The surface of thioredoxin peroxidase that this nanobody covered was part helix and part strand. Greasy side chains lay across both, with charged and polar ones around them.

The target's sequence: MSHTAPDFKAQAVLDQEFVEVSLSKYRGKYVVLFFYPLDFTFVCPTEITAFSDRYKEFADMNTEVLGVSVDSQFSHLAWIQTDRKEGGLGDLAYPLVADLKKEISQAYGVLSPEGIALRGLYIIDKEGVIQASHASSPQ

The starting nanobody, 117 residues long: DVQLVESGGGVVQPGGSLRLSCVASGYTFRFLIMGWYRQAPGKEREKVAHILLKDLTSYADSAKGRFTISRDESKNTVYLQMNSLRPEDTAAYYCRASPFFSSDVYWGQGTLVTVSS

Backbone model:
């Protein structure tokens, strides 16, 4: 059974600017929503940058990408301003959403006991319904 | 590893039709972005179409209106229906798969399509 993706409204970073995003803003397009643990961690940023490098594939399919972690929009900005050679992301083609209150990660069931997001990926259709998901189990 | 087996290539006259098939194995099919690429002699390999799930598709400009990509989840198979074929569609056609959760890309061995009178 497909379920309506939990809506949210949060600060994000896109194009070096702070913006407010909501999931419902993307009705009429598919959304790839992915969760990662923390900015500036030992976790390899390869998947995050791969989504940016592959962004044209998604855009050609009328699909937007949103990345989510529990870090603030200020941490996200600093991370995209750091070169990939120095452990940063560089500019990204899609927003990084600040789940500072952890409500988004909690609603999607990916918030770990340590207070960070487990890796999770959701494909959300034009009506806001989850059509596919892949997430680590906290259990 | 994903394994891809194409079929359906052949020789056809201009204006004709062919349906290519590609059977995927070695990964959960619904999580694969499937696609078709082609390479004419002396040219770079180019995208023809991609598909994710049942209806998330994209097409190269040269394919729009003539080619349709589709998939059958029960057979782990992606199809390319090619209509109104032209001599410039002559190429080796390759099935492509990319797991949604990675940047890996897998290719089939290719199937030859020749459009000539």
């Amino acid at each position: 059974m497909s379920h309506t993706a939990p809506d949210f409204k949060a600060q994000a970073v896109l194009d070096q600017e702070f913006v407010e995003v909501s999931l419902s803003k993307y009705r009429g397009k598919y959304v790839v929503l992915f969760f990662y643990p923390l900015d500036f961690t030992f976790v390899c940023p390869t998947e995050i940058t791969a989504f940016s490098d592959r962004y044209k594939e998604f855009a050609d399919m009328n699909t937007e990408v949103l990345g989510v972690s529990v870090d603030s929009q200020f941490s996200h900005l600093a991370w995209i301003q750091t070169d990939r050679k120095e452990g940063g992301l560089g500019d990204l083609a899609y927003p990084l959403v600040a789940d500072l209150k952890k409500e988004i990660s909690q609603a999607y069931g990916v918030l770990s006991p340590e207070g960070i997001a487990l890796r999770g990926l959701y494909i959300i259709d034009k009506e806001g319904v989850i059509q596919a998901s892949h997430a680590s189990s906290p259990q | 590893d994903v394994q891809l087996v194409e079929s359906g290539g052949g020789v056809v006259q201009p204006g004709g039709s062919l349906r290519l098939s590609c059977v995927a194995s070695g990964y959960t099919f619904r999580f694969l972005i499937m696609g078709w690429y082609r390479q004419a002699p002396g040219k770079e390999r180019e995208k023809v179409a991609h598909i994710l799930l049942k209806d998330l598709t994209s097409y190269a400009d040269s394919a729009k209106g003539r080619f349709t990509i589709s998939r059958d989840e029960s057979k782990n198979t992606v199809y390319l229906q090619m209509n109104s074929l032209r001599p410039e569609d002559t190429a080796a056609y390759y099935c492509r798969a990319s797991p949604f959760f990675s940047s890996d890309v897998y290719w089939g061995q290719g199937t030859l399509v020749t459009v000539s009178s």

All structures and outcomes here were computed, not measured, with the effect of each change inferred from a prediction of the complex. Residues are numbered sequentially along each chain rather than by an antibody scheme, and every change is to the binder. Each candidate was made from, and compared with, the running best, which at first was the starting design.

The first candidate combined F31L, S58G and R96Y. F31, in CDR1, had grazed the target's A132 and S133. S58, in CDR2, had rested on target D60, and R96, in CDR3, had formed a salt bridge with target E57. Modeling suggested that the binder lost affinity, and the candidate was dropped. It could not be placed on the target with confidence, so there were no new contacts to read. A smaller hydrophobe, a floppier backbone or a missing charge could each have contributed.

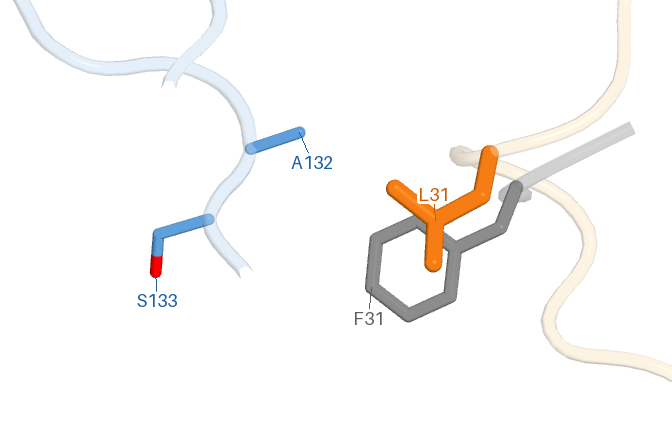
F31L beside target A132 and S133, with the old side chain in gray, the new one in orange and the target's residues in blue. These views use one predicted model apiece and draw its polar contacts as dashes; a bond that most other predictions lack is treated as absent in the text.

Next came L53N, in CDR2, where the leucine had lightly touched the target's I123, Q131 and A132. Predicted binding deteriorated, and this change was also discarded. Again no reliable pose emerged. Asparagine is close to leucine in size but polar, so it may have been a poor neighbor for the isoleucine and alanine on those strands.

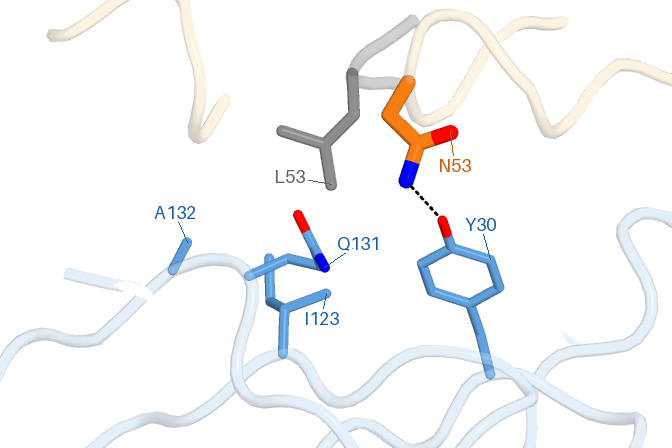
L53N with target Y30, I123, Q131 and A132.

I33V trimmed a CDR1 residue that had only brushed the target's R54 and E57. With it, engagement of the target was expected to be preserved, and the starting design stayed in place. Valine brushed the same residues and target M61. Elsewhere, binder L53 settled against target I123, while binder F101 traded target H134 for F51. So loose a contact probably had little to lose from one missing carbon.

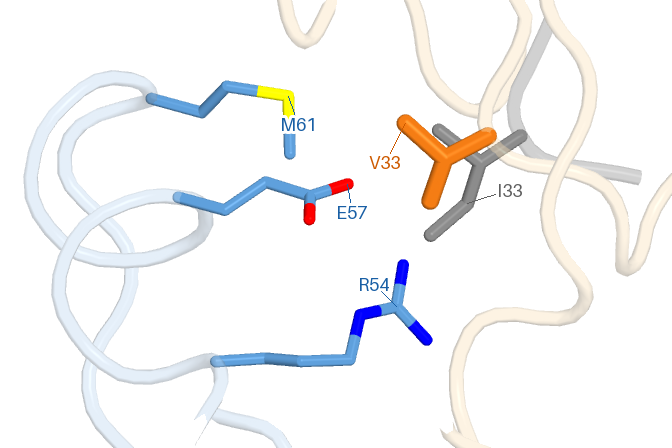
I33V with target R54, E57 and M61.

The following candidate carried L56A, S98L and F101M. In CDR2, L56 had lain against the target's Y30 and M61. In CDR3, S98 had hydrogen-bonded to target R54, and F101 had packed against target L121 and H134. Modeling suggested a large gain in affinity, and this became the running best.

A56 kept the contact with Y30, L98 packed against R54, and M101 reached E47 while holding on to L121. CDR1 also made new contacts, with binder R30 on target A132 and binder F31 on target L121 and I123. An arginine has a long hydrocarbon stem that a leucine can lean on, and a flexible methionine can fit where a rigid ring cannot. Either might have helped seat the binder, but none of the three changes was tested alone.

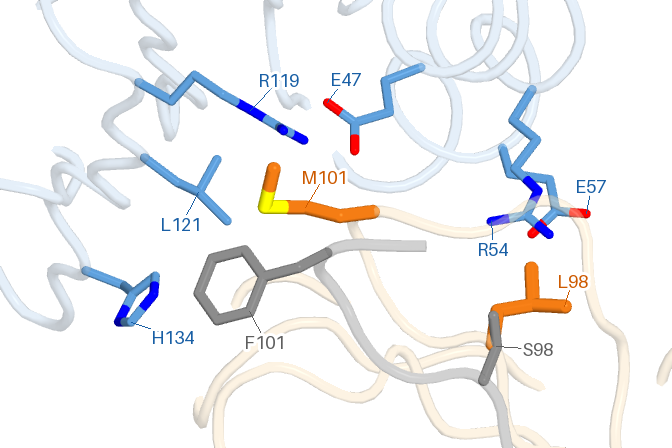
F101M and S98L with target E47, R54, E57, R119, L121 and H134.

L98R then replaced the leucine that had been leaning on the target's R54. Predicted binding deteriorated sharply, so the leucine stayed. The variant had no trustworthy pose. Serine and leucine, both uncharged, had each found a way to contact R54, whereas arginine would have brought one positive charge up against another. Repulsion was the likely problem.

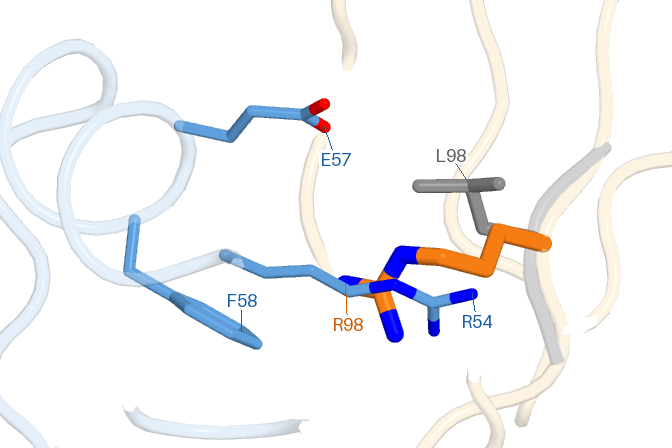
L98R, laid onto the earlier design's pose, with target R54, E57 and F58.

I33V was tried again in the new background, where the isoleucine packed against the target's F58. The binder's engagement was predicted to hold steady, and the change was not kept. Valine packed against target M61 instead, while binder L52 lost its contact with target Y30 and binder D104 lost a backbone hydrogen bond with target R54. One hydrophobic partner apparently served about as well as the other.

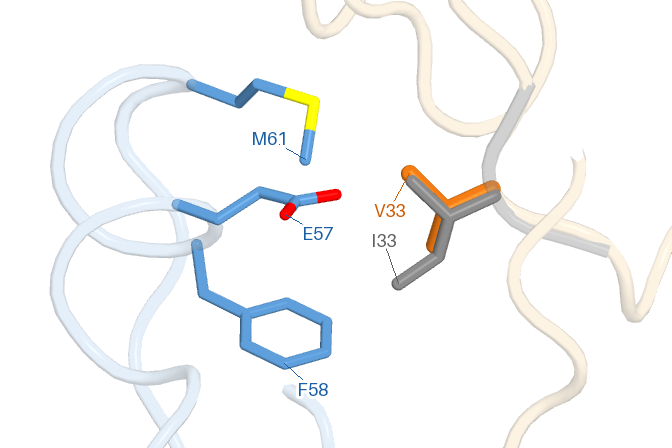
I33V with target E57, F58 and M61.

R30S shortened a CDR1 arginine that had rested on the target's A132. Modeling suggested that the binder gained affinity, and the candidate became the running best. Serine only skimmed target I123 and A132, but over in CDR3, F100 picked up target F51. A charged side chain may have been an awkward fit beside these nonpolar residues, though the local contacts did not really explain the gain.

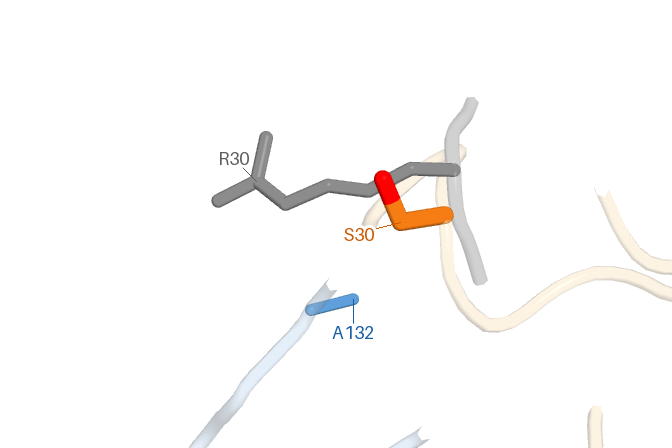
R30S with target A132.

D55E lengthened a CDR2 aspartate that had made a hydrogen bond to the target's Y30 and a salt bridge with its K126. Binding was predicted to deteriorate badly, and the aspartate was retained. Glutamate made neither bond and merely grazed Y30, and binder L52 came away from that tyrosine too. The charge was the same, so the likely cause was reach: one extra methylene put the carboxylate out of register with its partners.

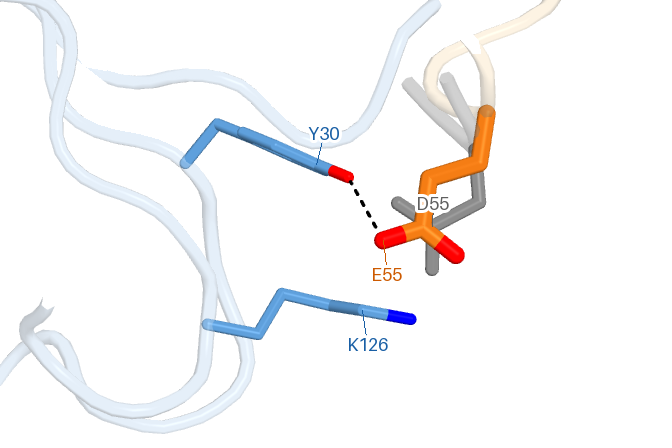
D55E with target Y30 and K126.

F100L changed the CDR3 residue that sat in the middle of the hydrophobic patch, against the target's V32, F51, F58, L121 and I123. With leucine there, engagement was expected to be enhanced, and this became the running best. L100 gave up V32 but kept the other partners, and binder I33 gained a contact with target M61. A smaller side chain that was still greasy may have let the surrounding loops sit more snugly.

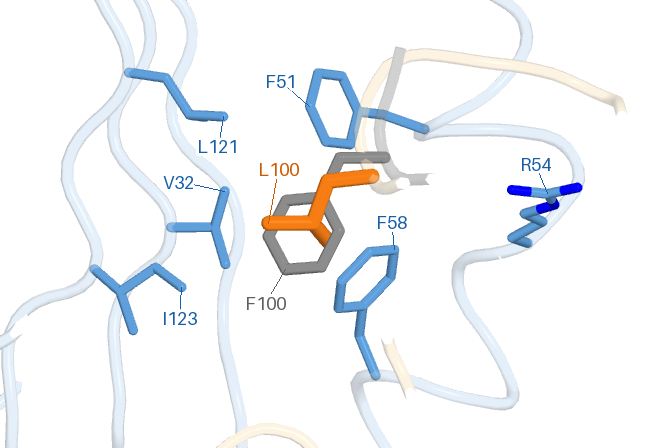
F100L with target V32, F51, R54, F58, L121 and I123.

S103T added a methyl group to a CDR3 residue that had a backbone hydrogen bond with the target's R54. Modeling suggested that the binder retained its affinity, and the running best stood. Threonine made the same bond, as might be expected of a contact that relied on the main chain.

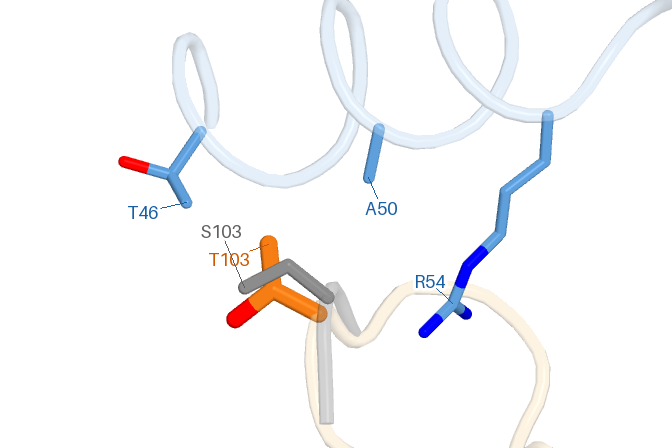
S103T with target T46, A50 and R54.

I51L swapped isomers at a CDR2 position that had been just within reach of the target's M61. Predicted binding remained comparable, and the change was left behind. Leucine touched M61 just as lightly, which suggested a peripheral position. Binder L52 lost target T63, and binder D55 lost its salt bridge with target K126 at no evident cost. That hinted that the trouble with D55E had gone beyond the salt bridge alone.

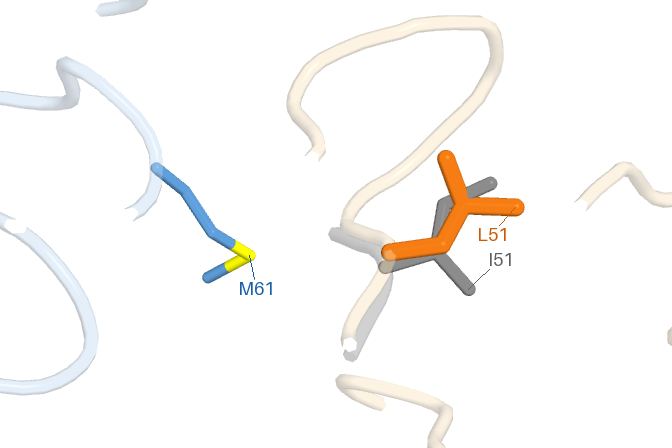
I51L with target M61.

Another candidate brought together A56G, L100Q and S102N. A56 had packed against the target's Y30, L100 against its F51, F58, L121 and I123, and S102 had made a backbone hydrogen bond with its R54. Engagement was expected to be severely impaired, and all three were discarded. No dependable pose was found. A polar glutamine in the hydrophobic patch was the natural suspect, but glycine also removed the methyl that had touched Y30, and the effects could not be separated.

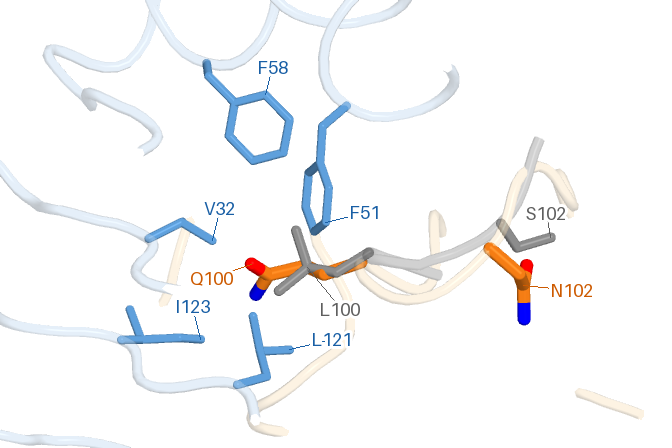
L100Q and S102N with target V32, F51, F58, L121 and I123.

R96S removed the CDR3 arginine that had paired with the target's E57. Modeling suggested that affinity was about the same, so R96 stayed. Serine made no lasting contact with the target, and binder L52 lost target T63, but the binder's framework residue K47 formed a salt bridge with E57. The lysine may have covered for the missing arginine.

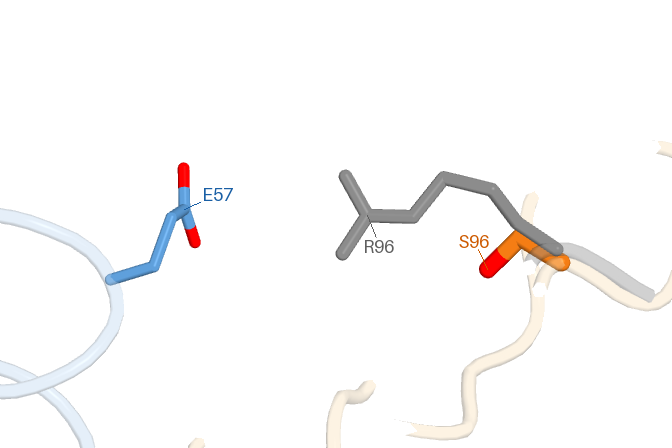
R96S with target E57.

S30M, I33L and S103T were then tried together. S30 had skimmed the target's I123 and A132, I33 had packed against its F58 and M61, and S103 had made its backbone bond with R54. Predicted binding remained comparable, and none was adopted. M30 rested on A132, L33 added target E57 to the isoleucine's partners, and T103 kept the backbone bond, while binder L52 lost target T63. The extra packing brought no net benefit. That methionine was tolerated in this combination hinted that the drawback of R30 had not been length alone.

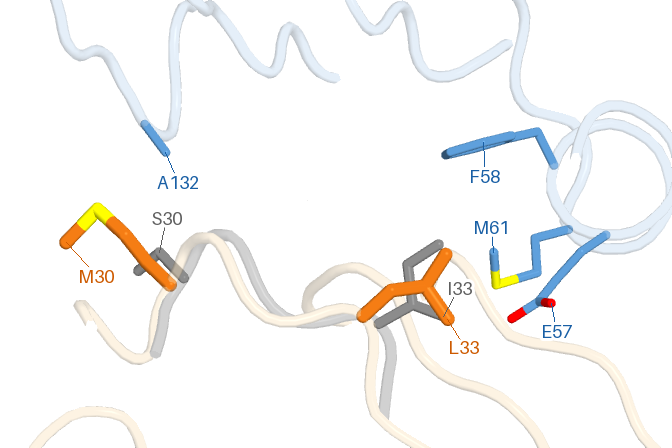
I33L and S30M with target E57, F58, M61 and A132.

I33L was also tested by itself, replacing the isoleucine that lay on the target's F58 and M61. Engagement was expected to be preserved, and the running best was unchanged. Leucine packed against the same residues. Together with the valine results, this suggested that the position was indifferent to the exact shape of its aliphatic side chain.

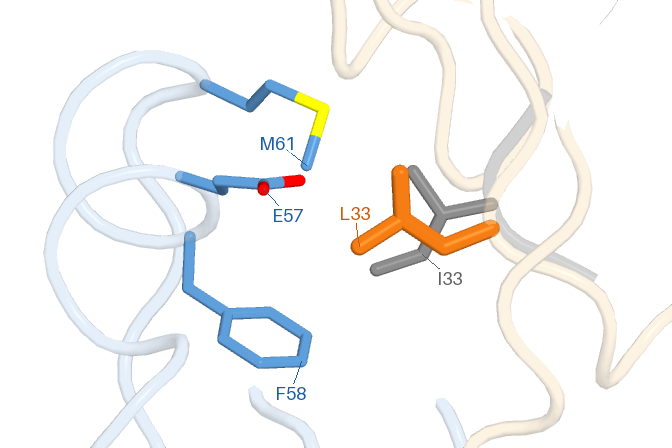
I33L with target E57, F58 and M61.

The best design overall was therefore the one that emerged from F100L, carrying R30S, L56A, S98L, F100L and F101M. Its interface was modeled with confidence, and it was predicted to bind far better than the starting nanobody.

Its sequence: DVQLVESGGGVVQPGGSLRLSCVASGYTFSFLIMGWYRQAPGKEREKVAHILLKDATSYADSAKGRFTISRDESKNTVYLQMNSLRPEDTAAYYCRALPLMSSDVYWGQGTLVTVSS

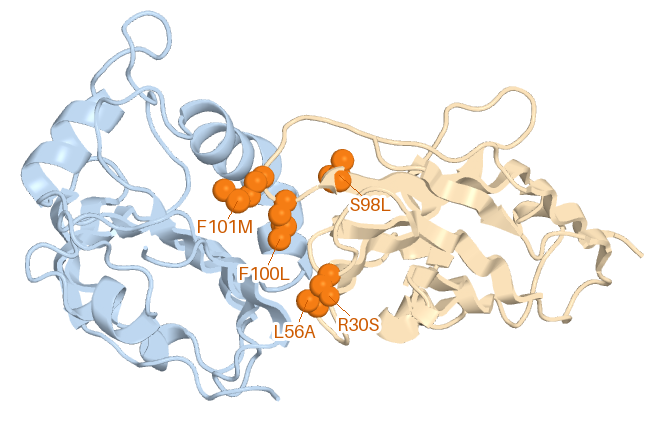
The whole final complex, with the target in pale blue, the binder in pale orange and the side chains that differ from the start as orange spheres.

For this target, the predictions favored hydrophobic cover over F51, F58, L121 and I123. At the center, binder position 100 did better with leucine than with phenylalanine. The binder's F31, L52, L53 and M101 packed around it, and valine, isoleucine or leucine all served at 33. Target R54 was best met with an uncharged residue at binder position 98, leucine in the best design, and with backbone hydrogen bonds from the rest of CDR3. At the edges, the predictions favored a short aspartate at binder position 55 for target Y30 and K126, and serine over arginine at binder position 30. Target E57 found a positive partner, but it did not have to be R96.

The things to avoid, by the same predictions, were a positive charge facing target R54, a longer acid at binder position 55 and a polar amide at 53. A polar residue at 100 was probably unwelcome too, although it was only tried alongside other changes.